The target is a PTS EIIB type-5 domain-containing protein from Bacillota.

Target sequence: MDQPIVCISPGPRGWGIPLEVSISDKRRKIVCIAGGGIHPVAKRIAELSGGEAVDGFTTIVPDAETACVVVNCGGTLRLGLFPKKGLKTVNINPVSPSGPFAAFIKPGIYVSAVGLAQIQVKKEESP

Starting binder, a nanobody numbered sequentially along its chain: EVQLVESGGGLVQAGDSLRLSCTASGRSLSYYFVAWFRQAPGKEREFVSVISREFDIEDYADSVRGRFSISADSAKNTVYLQMNSLKPEDTAVYYCAVVILPFSDSYRPEGDYLHWGQGTQVTVSS

Nothing here is measured in a lab: every structure and every effect on binding is a computed prediction.

With isoleucine in place of the binder's Glu58 and methionine in place of its Leu101, predicted binding improves greatly. Leu101, in CDR3, sits against the target's Ile33, Phe57 and Phe82. Methionine keeps these partners and also reaches the target's Arg78 and Leu81, while the binder's Phe33 loses touch with Leu81. A longer, more flexible side chain may fill this hydrophobic patch better. Position 58, in CDR2, has no lasting contact either way, but its share cannot be separated out. The variant becomes the incumbent.

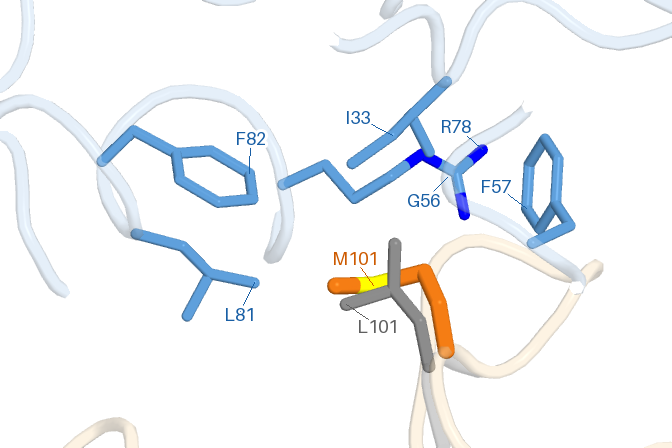
Methionine in place of Leu101 among the target's Ile33, Phe57, Arg78, Leu81 and Phe82, with the old side chain gray, the new one orange and target residues blue. Dashes in these pictures mark polar contacts in a single prediction; the text counts only contacts that most of the models share.

After aspartate goes in place of Glu54 in CDR2 and serine in place of Arg108 in CDR3, the predicted affinity is about the same. The shorter acid no longer rests against the target's Lys85, but keeps the salt bridge to it and remains near the like charge of the target's Asp63. Position 108 stays clear of the target. Neither swap is kept.

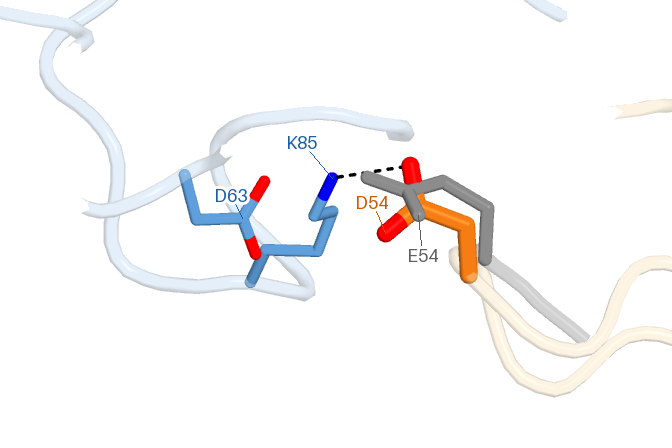
Aspartate in place of Glu54, with the target's Asp63 and Lys85.

Within CDR3, proline in place of Ile100 and threonine in place of Ser106 sharply decrease the predicted affinity. Ile100 lies against the target's loop residues Thr58 and Ile60, whereas Ser106 only grazes its Leu77. The variant cannot be placed reliably on the target, so there are no new contacts to read. Proline may strip away hydrophobic contact and distort the CDR3 backbone, though this pair alone cannot assign the blame. The incumbent stays.

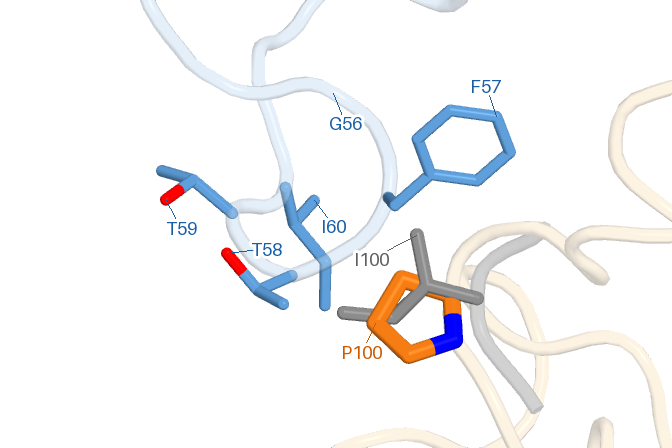
Proline in place of Ile100, beside the target's Phe57, Thr58, Thr59 and Ile60.

In the variant with arginine in place of Phe103 and tryptophan in place of Tyr107, both in CDR3, the binder's predicted hold is stronger. Arginine, with its long aliphatic stem, lies against the target's Phe57 as phenylalanine did, and the backbone still hydrogen bonds to the target's Arg78. Tryptophan meets the target's Leu77 more lightly than tyrosine did. The binder's Ile57 also loses the target's Phe101, and Met101 loses Arg78 and Leu81, so the contacts do not explain the gain. Both swaps enter the incumbent.

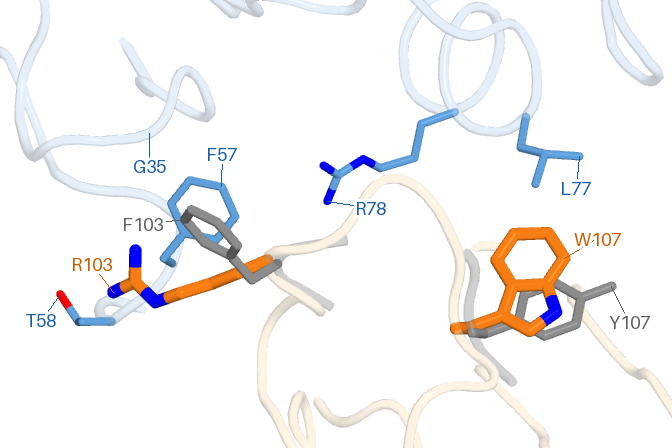
Arginine in place of Phe103 and tryptophan in place of Tyr107, with the target's Phe57, Leu77 and Arg78.

The binder's CDR2 is changed by aspartate in place of Glu54 and leucine in place of Phe55. What follows for predicted binding is no net effect. Aspartate keeps the salt bridge to the target's Lys85, though a backbone hydrogen bond to that residue goes. Phe55 covers the target's helical Leu81, Phe82 and Lys85; leucine holds the latter two, and the binder's Ile100 picks up the target's Phe57. A smaller hydrophobic side chain seems adequate here. The incumbent is unchanged.

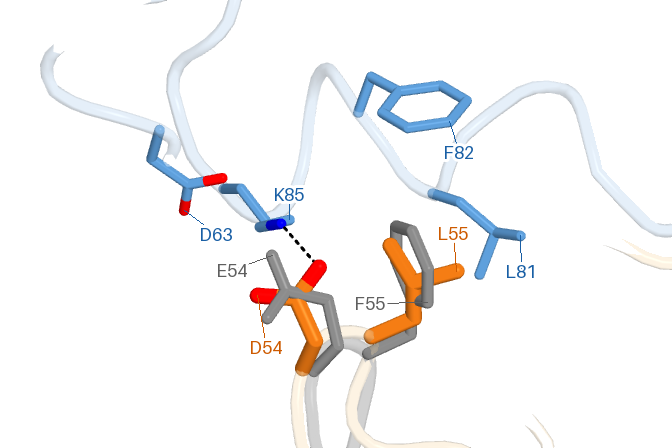
Leucine in place of Phe55 and aspartate in place of Glu54, with the target's Asp63, Leu81, Phe82 and Lys85.

With tyrosine in place of Arg27 in CDR1 and aspartate in place of Met101, predicted binding deteriorates severely. No trustworthy binding arrangement emerges. Arg27 only brushes the target's Ile60, while Met101 nestles against its Ile33 and Phe57. Burying a carboxylate among such nonpolar residues is costly, which makes aspartate the likelier cause, although it is not tested alone. Both swaps are dropped.

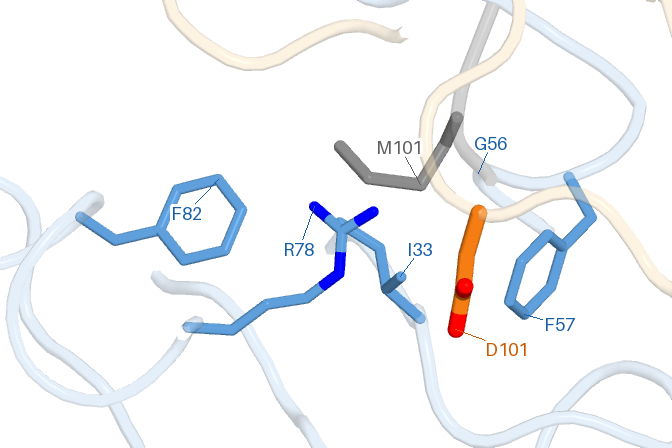
Aspartate in place of Met101, among the target's Ile33, Phe57, Arg78 and Phe82.

After aspartate goes in place of Glu54, valine in place of Pro109 and serine in place of Gly111, the predicted affinity is higher. Asp54 again bridges to the target's Lys85 without the backbone hydrogen bond. Positions 109 and 111, in CDR3, have no regular contact before or after, yet the binder's Ile57 regains the target's Phe101 and Met101 regains the target's Leu81. Since Asp54 brought no predicted gain in earlier pairings, replacing proline and glycine may help by changing how the loop sits, but no swap is isolated. All three join the incumbent.

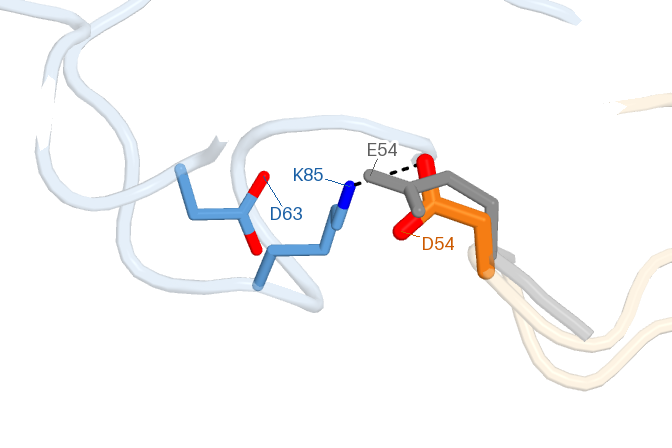
Aspartate in place of Glu54, next to the target's Asp63 and Lys85.

Within the binder, glycine in place of Asp56, threonine in place of Ser106 and aspartate in place of Arg108 do not appreciably alter the predicted affinity. The backbone of Asp56, in CDR2, hydrogen bonds to the target's Lys84, which glycine merely brushes. Threonine grazes the target's Leu77 as serine did, position 108 stays off the interface, and Met101 adds the target's Arg78. That Thr106 is tolerated here points to Pro100 as the source of the earlier collapse. Nothing is carried forward.

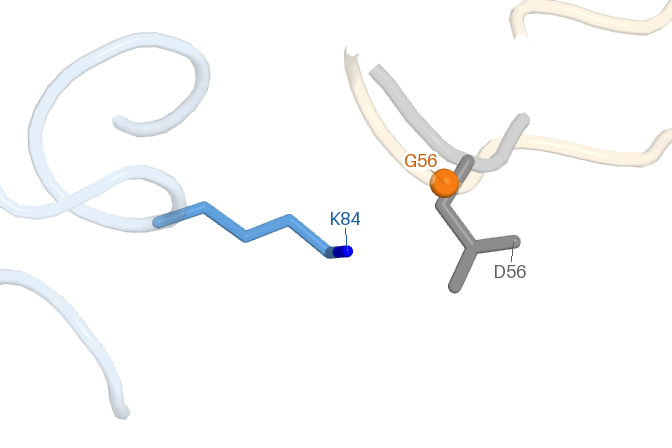
Glycine in place of Asp56, with the target's Lys84.

In the variant with glutamine in place of Arg53, glycine in place of Asp56 and threonine in place of Ser106, the predicted hold is essentially unchanged. Position 53, in CDR2, does not engage the target, and glycine again gives up the bond to the target's Lys84. Threonine now sits more fully against the target's Leu77, but the binder's Asp105 loses its hydrogen bond to that residue's backbone, and Met101 loses the target's Leu81. These shifts may offset one another. The incumbent stands.

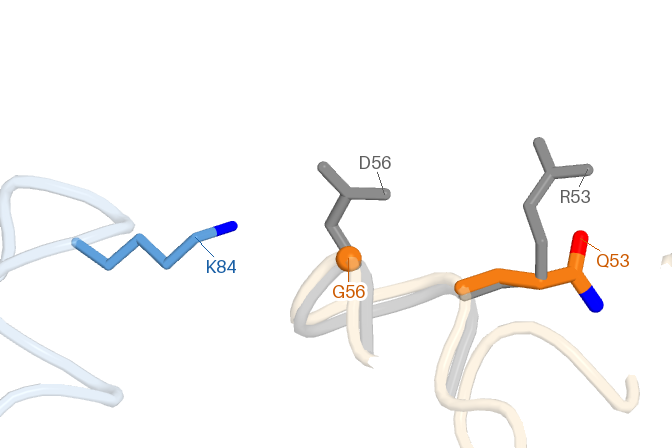
Glycine in place of Asp56 and glutamine in place of Arg53, with the target's Lys84.

The binder is changed by just glutamine in place of Arg53 and glycine in place of Asp56. The predicted result for binding is no net effect. Position 53 still has no partner, and the hydrogen bond to the target's Lys84 fades to a light touch with nothing gained elsewhere. That bond therefore appears dispensable. Neither swap is adopted.

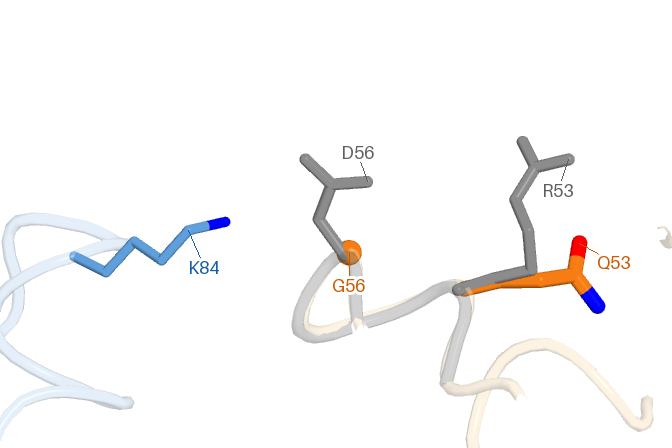
The target's Lys84, shown with glycine in place of Asp56 and glutamine in place of Arg53.

With threonine in place of Ser106 and aspartate in place of Arg108, predicted binding remains comparable. Threonine only skims the target's Leu77, and the charge reversal at 108 happens away from the target. The binder's Met101 trades the target's Leu81 for Arg78 and Phe82, while the binder's Ile57 picks up Leu81. The hydrophobic contacts seem to be redistributed without benefit, and the incumbent remains.

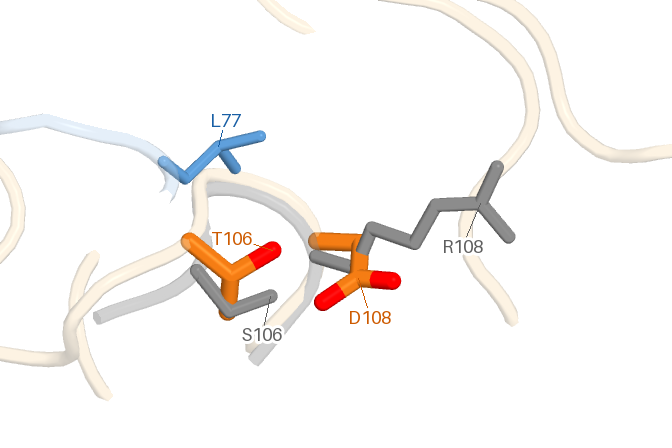
Threonine in place of Ser106 and aspartate in place of Arg108, with the target's Leu77.

After leucine goes in place of the binder's Ile57 in CDR2 and isoleucine in place of Arg103, the predicted affinity is lower. Leucine still meets the target's Phe101, and isoleucine retains both the contact with the target's Phe57 and the backbone bond to its Arg78. Met101 loses the target's Leu81, but that also happens in variants with no predicted penalty. The contacts leave the decline unexplained, and either swap could be responsible. Both are set aside.

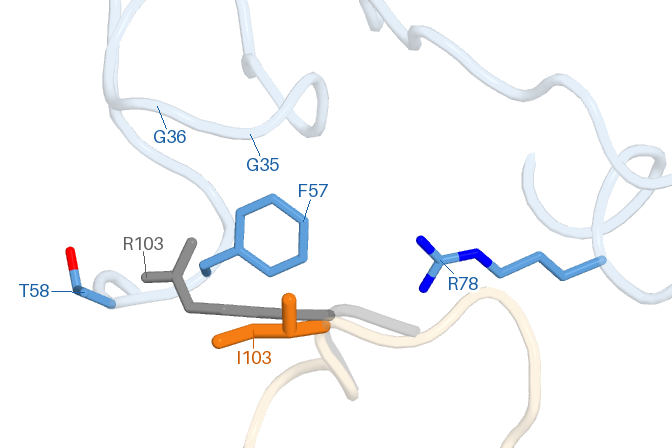
Isoleucine in place of Arg103, near the target's Gly35, Gly36, Phe57, Thr58 and Arg78.

Within the binder, glycine in place of Asp56 and aspartate in place of Arg108 leave the predicted affinity much as it was. The bond to the target's Lys84 lapses again, position 108 finds no partner, and the binder's Ile57 adds the target's Leu81. Positive, neutral and negative side chains all seem acceptable at 108. The incumbent is retained.

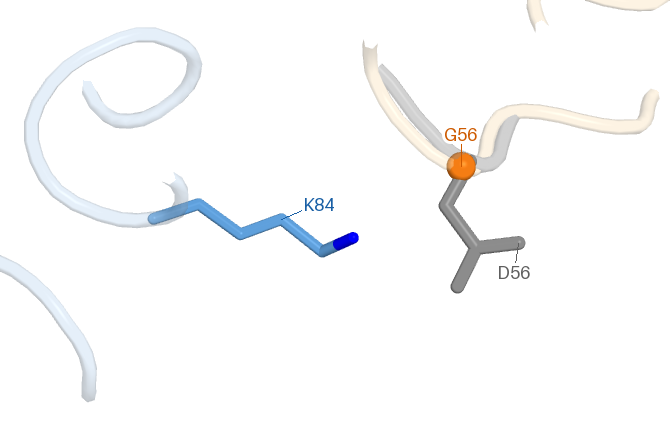
Glycine in place of Asp56, beside the target's Lys84.

In the variant with aspartate in place of Ser28 in CDR1 and threonine in place of Ser106, the predicted hold is about the same. Neither residue at 28 makes lasting contact, threonine stays at the fringe of the target's Leu77, and Met101 slips off the target's Leu81. Both positions look peripheral, and neither swap is kept.

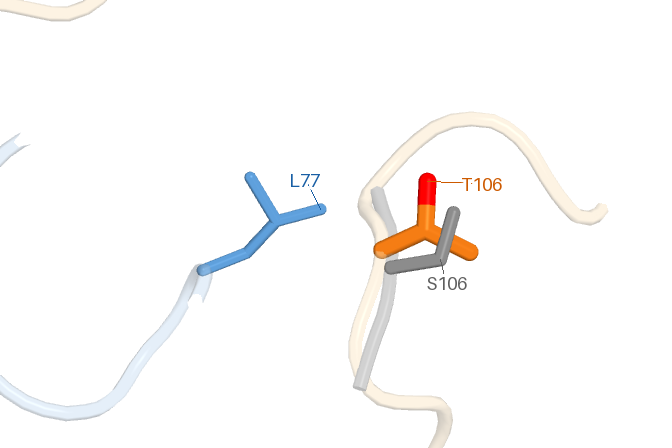
Threonine in place of Ser106, with the target's Leu77.

The binder is changed by methionine in place of Tyr32, tyrosine in place of Phe55 and tryptophan in place of Asp105. What follows for predicted binding is impairment. Asp105, in CDR3, rests against the target's Gly75 and hydrogen bonds to the backbone of its Thr76, Leu77 and Arg78. Tryptophan leans on the target's Cys73, Leu77 and Arg78 but makes none of those bonds. In CDR1, Met32 abandons the tyrosine's contact with the target's Ile60. Tyr55 keeps the phenylalanine's nonpolar contacts but not its backbone bond to the target's Lys84. Among other shifts, Trp107 leaves the target's Leu77. Losing the aspartate's bonds is a plausible cause, though the other swaps may contribute. The incumbent stays.

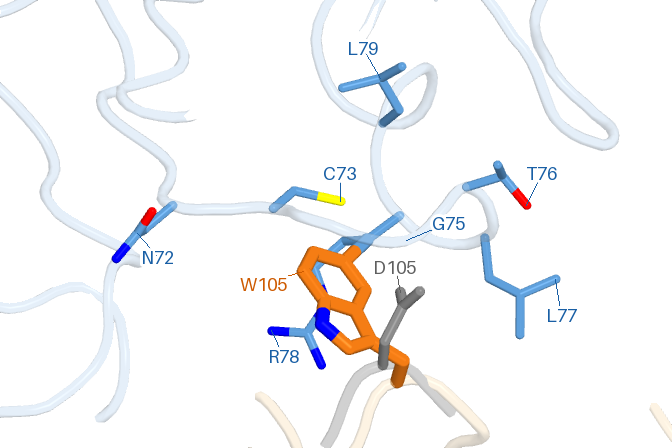
Tryptophan in place of Asp105, by the target's Cys73, Gly75, Thr76, Leu77 and Arg78.

With glycine in place of both Tyr31 in CDR1 and Asp56, predicted binding remains comparable. Tyr31 lies against the target's Ile60, and glycine leaves only a faint touch there, as it does at the target's Lys84. The binder's Ile100 gains the target's Phe57, while Met101 loses Leu81. The ring at 31 seems expendable, perhaps because Tyr32 and Ile100 also cover Ile60. The variant is not adopted.

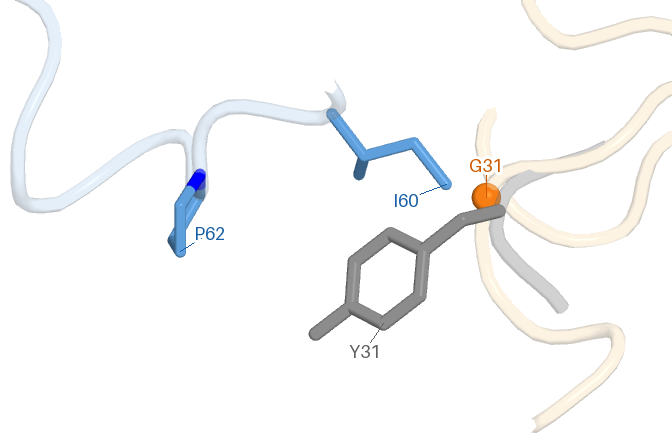
Glycine in place of Tyr31, with the target's Ile60 and Pro62.

After leucine goes in place of Tyr31 and tyrosine in place of Asp105, the predicted affinity is lower. Leucine maintains the contact with the target's Ile60. Tyr105 touches the target's Cys73 and hydrogen bonds to the backbone of its Asn72 and Gly74, giving up the bonds from Thr76 through Arg78. Since position 31 tolerates even glycine, the swap at 105 is the likelier cause. A compact carboxylate can accept hydrogen bonds from successive backbone amides in a way neither aromatic residue can. The incumbent is unchanged.

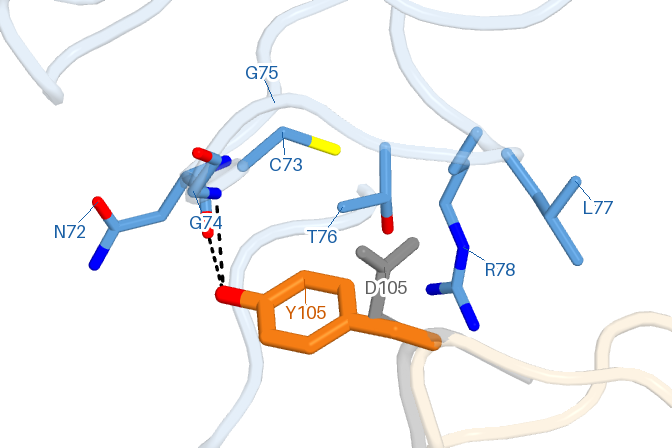
Tyrosine in place of Asp105, along the target's stretch from Asn72 to Arg78.

Within the binder, arginine in place of Tyr31, leucine in place of Tyr32 and asparagine in place of Arg103 decrease the predicted affinity. Arg31 keeps the target's Ile60 and adds a hydrogen bond to the backbone of its Val61, but Leu32 hardly reaches Ile60. Asn103 preserves the contacts with the target's Phe57 and Arg78. Elsewhere, Asp105 gains a bond to the target's Gly75, Ser104 loses its backbone bond to Arg78, and Ile57 leaves the target's Phe101. Positions 32 and 103 have each been changed in another variant predicted to be weaker, so either may matter. None of these swaps is kept.

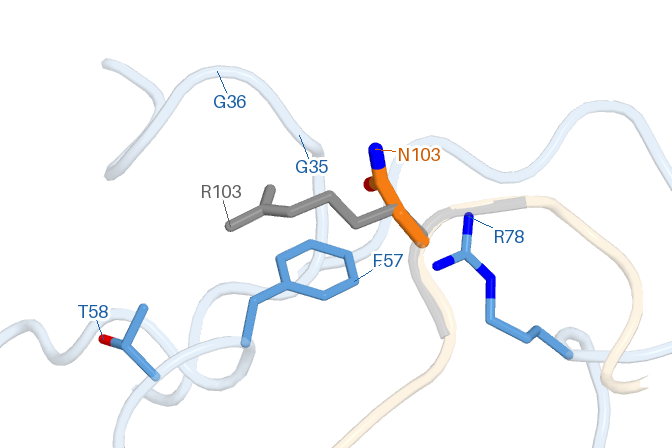
Asparagine in place of Arg103, near the target's Gly35, Gly36, Phe57, Thr58 and Arg78.

The best design overall carries Asp54, Ile58, Met101, Arg103, Trp107, Val109 and Ser111. It is predicted to bind far better than the starting nanobody, through a confidently modelled interface.

Final sequence: EVQLVESGGGLVQAGDSLRLSCTASGRSLSYYFVAWFRQAPGKEREFVSVISRDFDIIDYADSVRGRFSISADSAKNTVYLQMNSLKPEDTAVYYCAVVIMPRSDSWRVESDYLHWGQGTQVTVSS

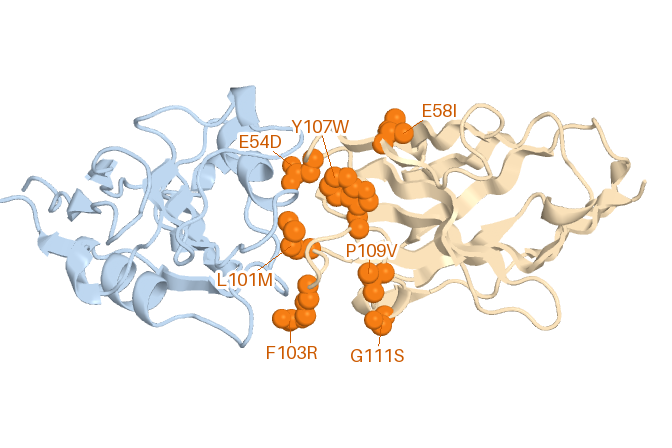
The whole final complex, with the target pale blue, the binder pale orange and the side chains that differ from the start as orange spheres.

For this target, the predictions favor a CDR3 that combines hydrophobic contact with backbone recognition. The binder's Ile100 covers the target's Thr58 to Ile60, and position 101 suits a flexible nonpolar side chain such as methionine against the target's Ile33, Phe57 and Leu81. The backbone of binder residues 102 to 104 bonds to the target's Arg78, and Asp105 grips the target's backbone from Thr76 to Arg78. Arginine at 103 and tryptophan at 107 are favored as a pair, as are valine at 109 and serine at 111 alongside Asp54.

Around this core, the predictions favor tyrosine at binder position 32 against the target's Ile60, either acid at 54 for its Lys85, phenylalanine or leucine at 55 against its helix, and isoleucine at 57 by its Phe101. Binder positions 28, 31, 53, 56, 106 and 108 tolerate change. The swaps to avoid, each seen only in combination with others, are proline at 100, aspartate at 101 and bulky aromatics at 105, and less certainly, replacing Tyr32 or putting a shorter side chain at 103.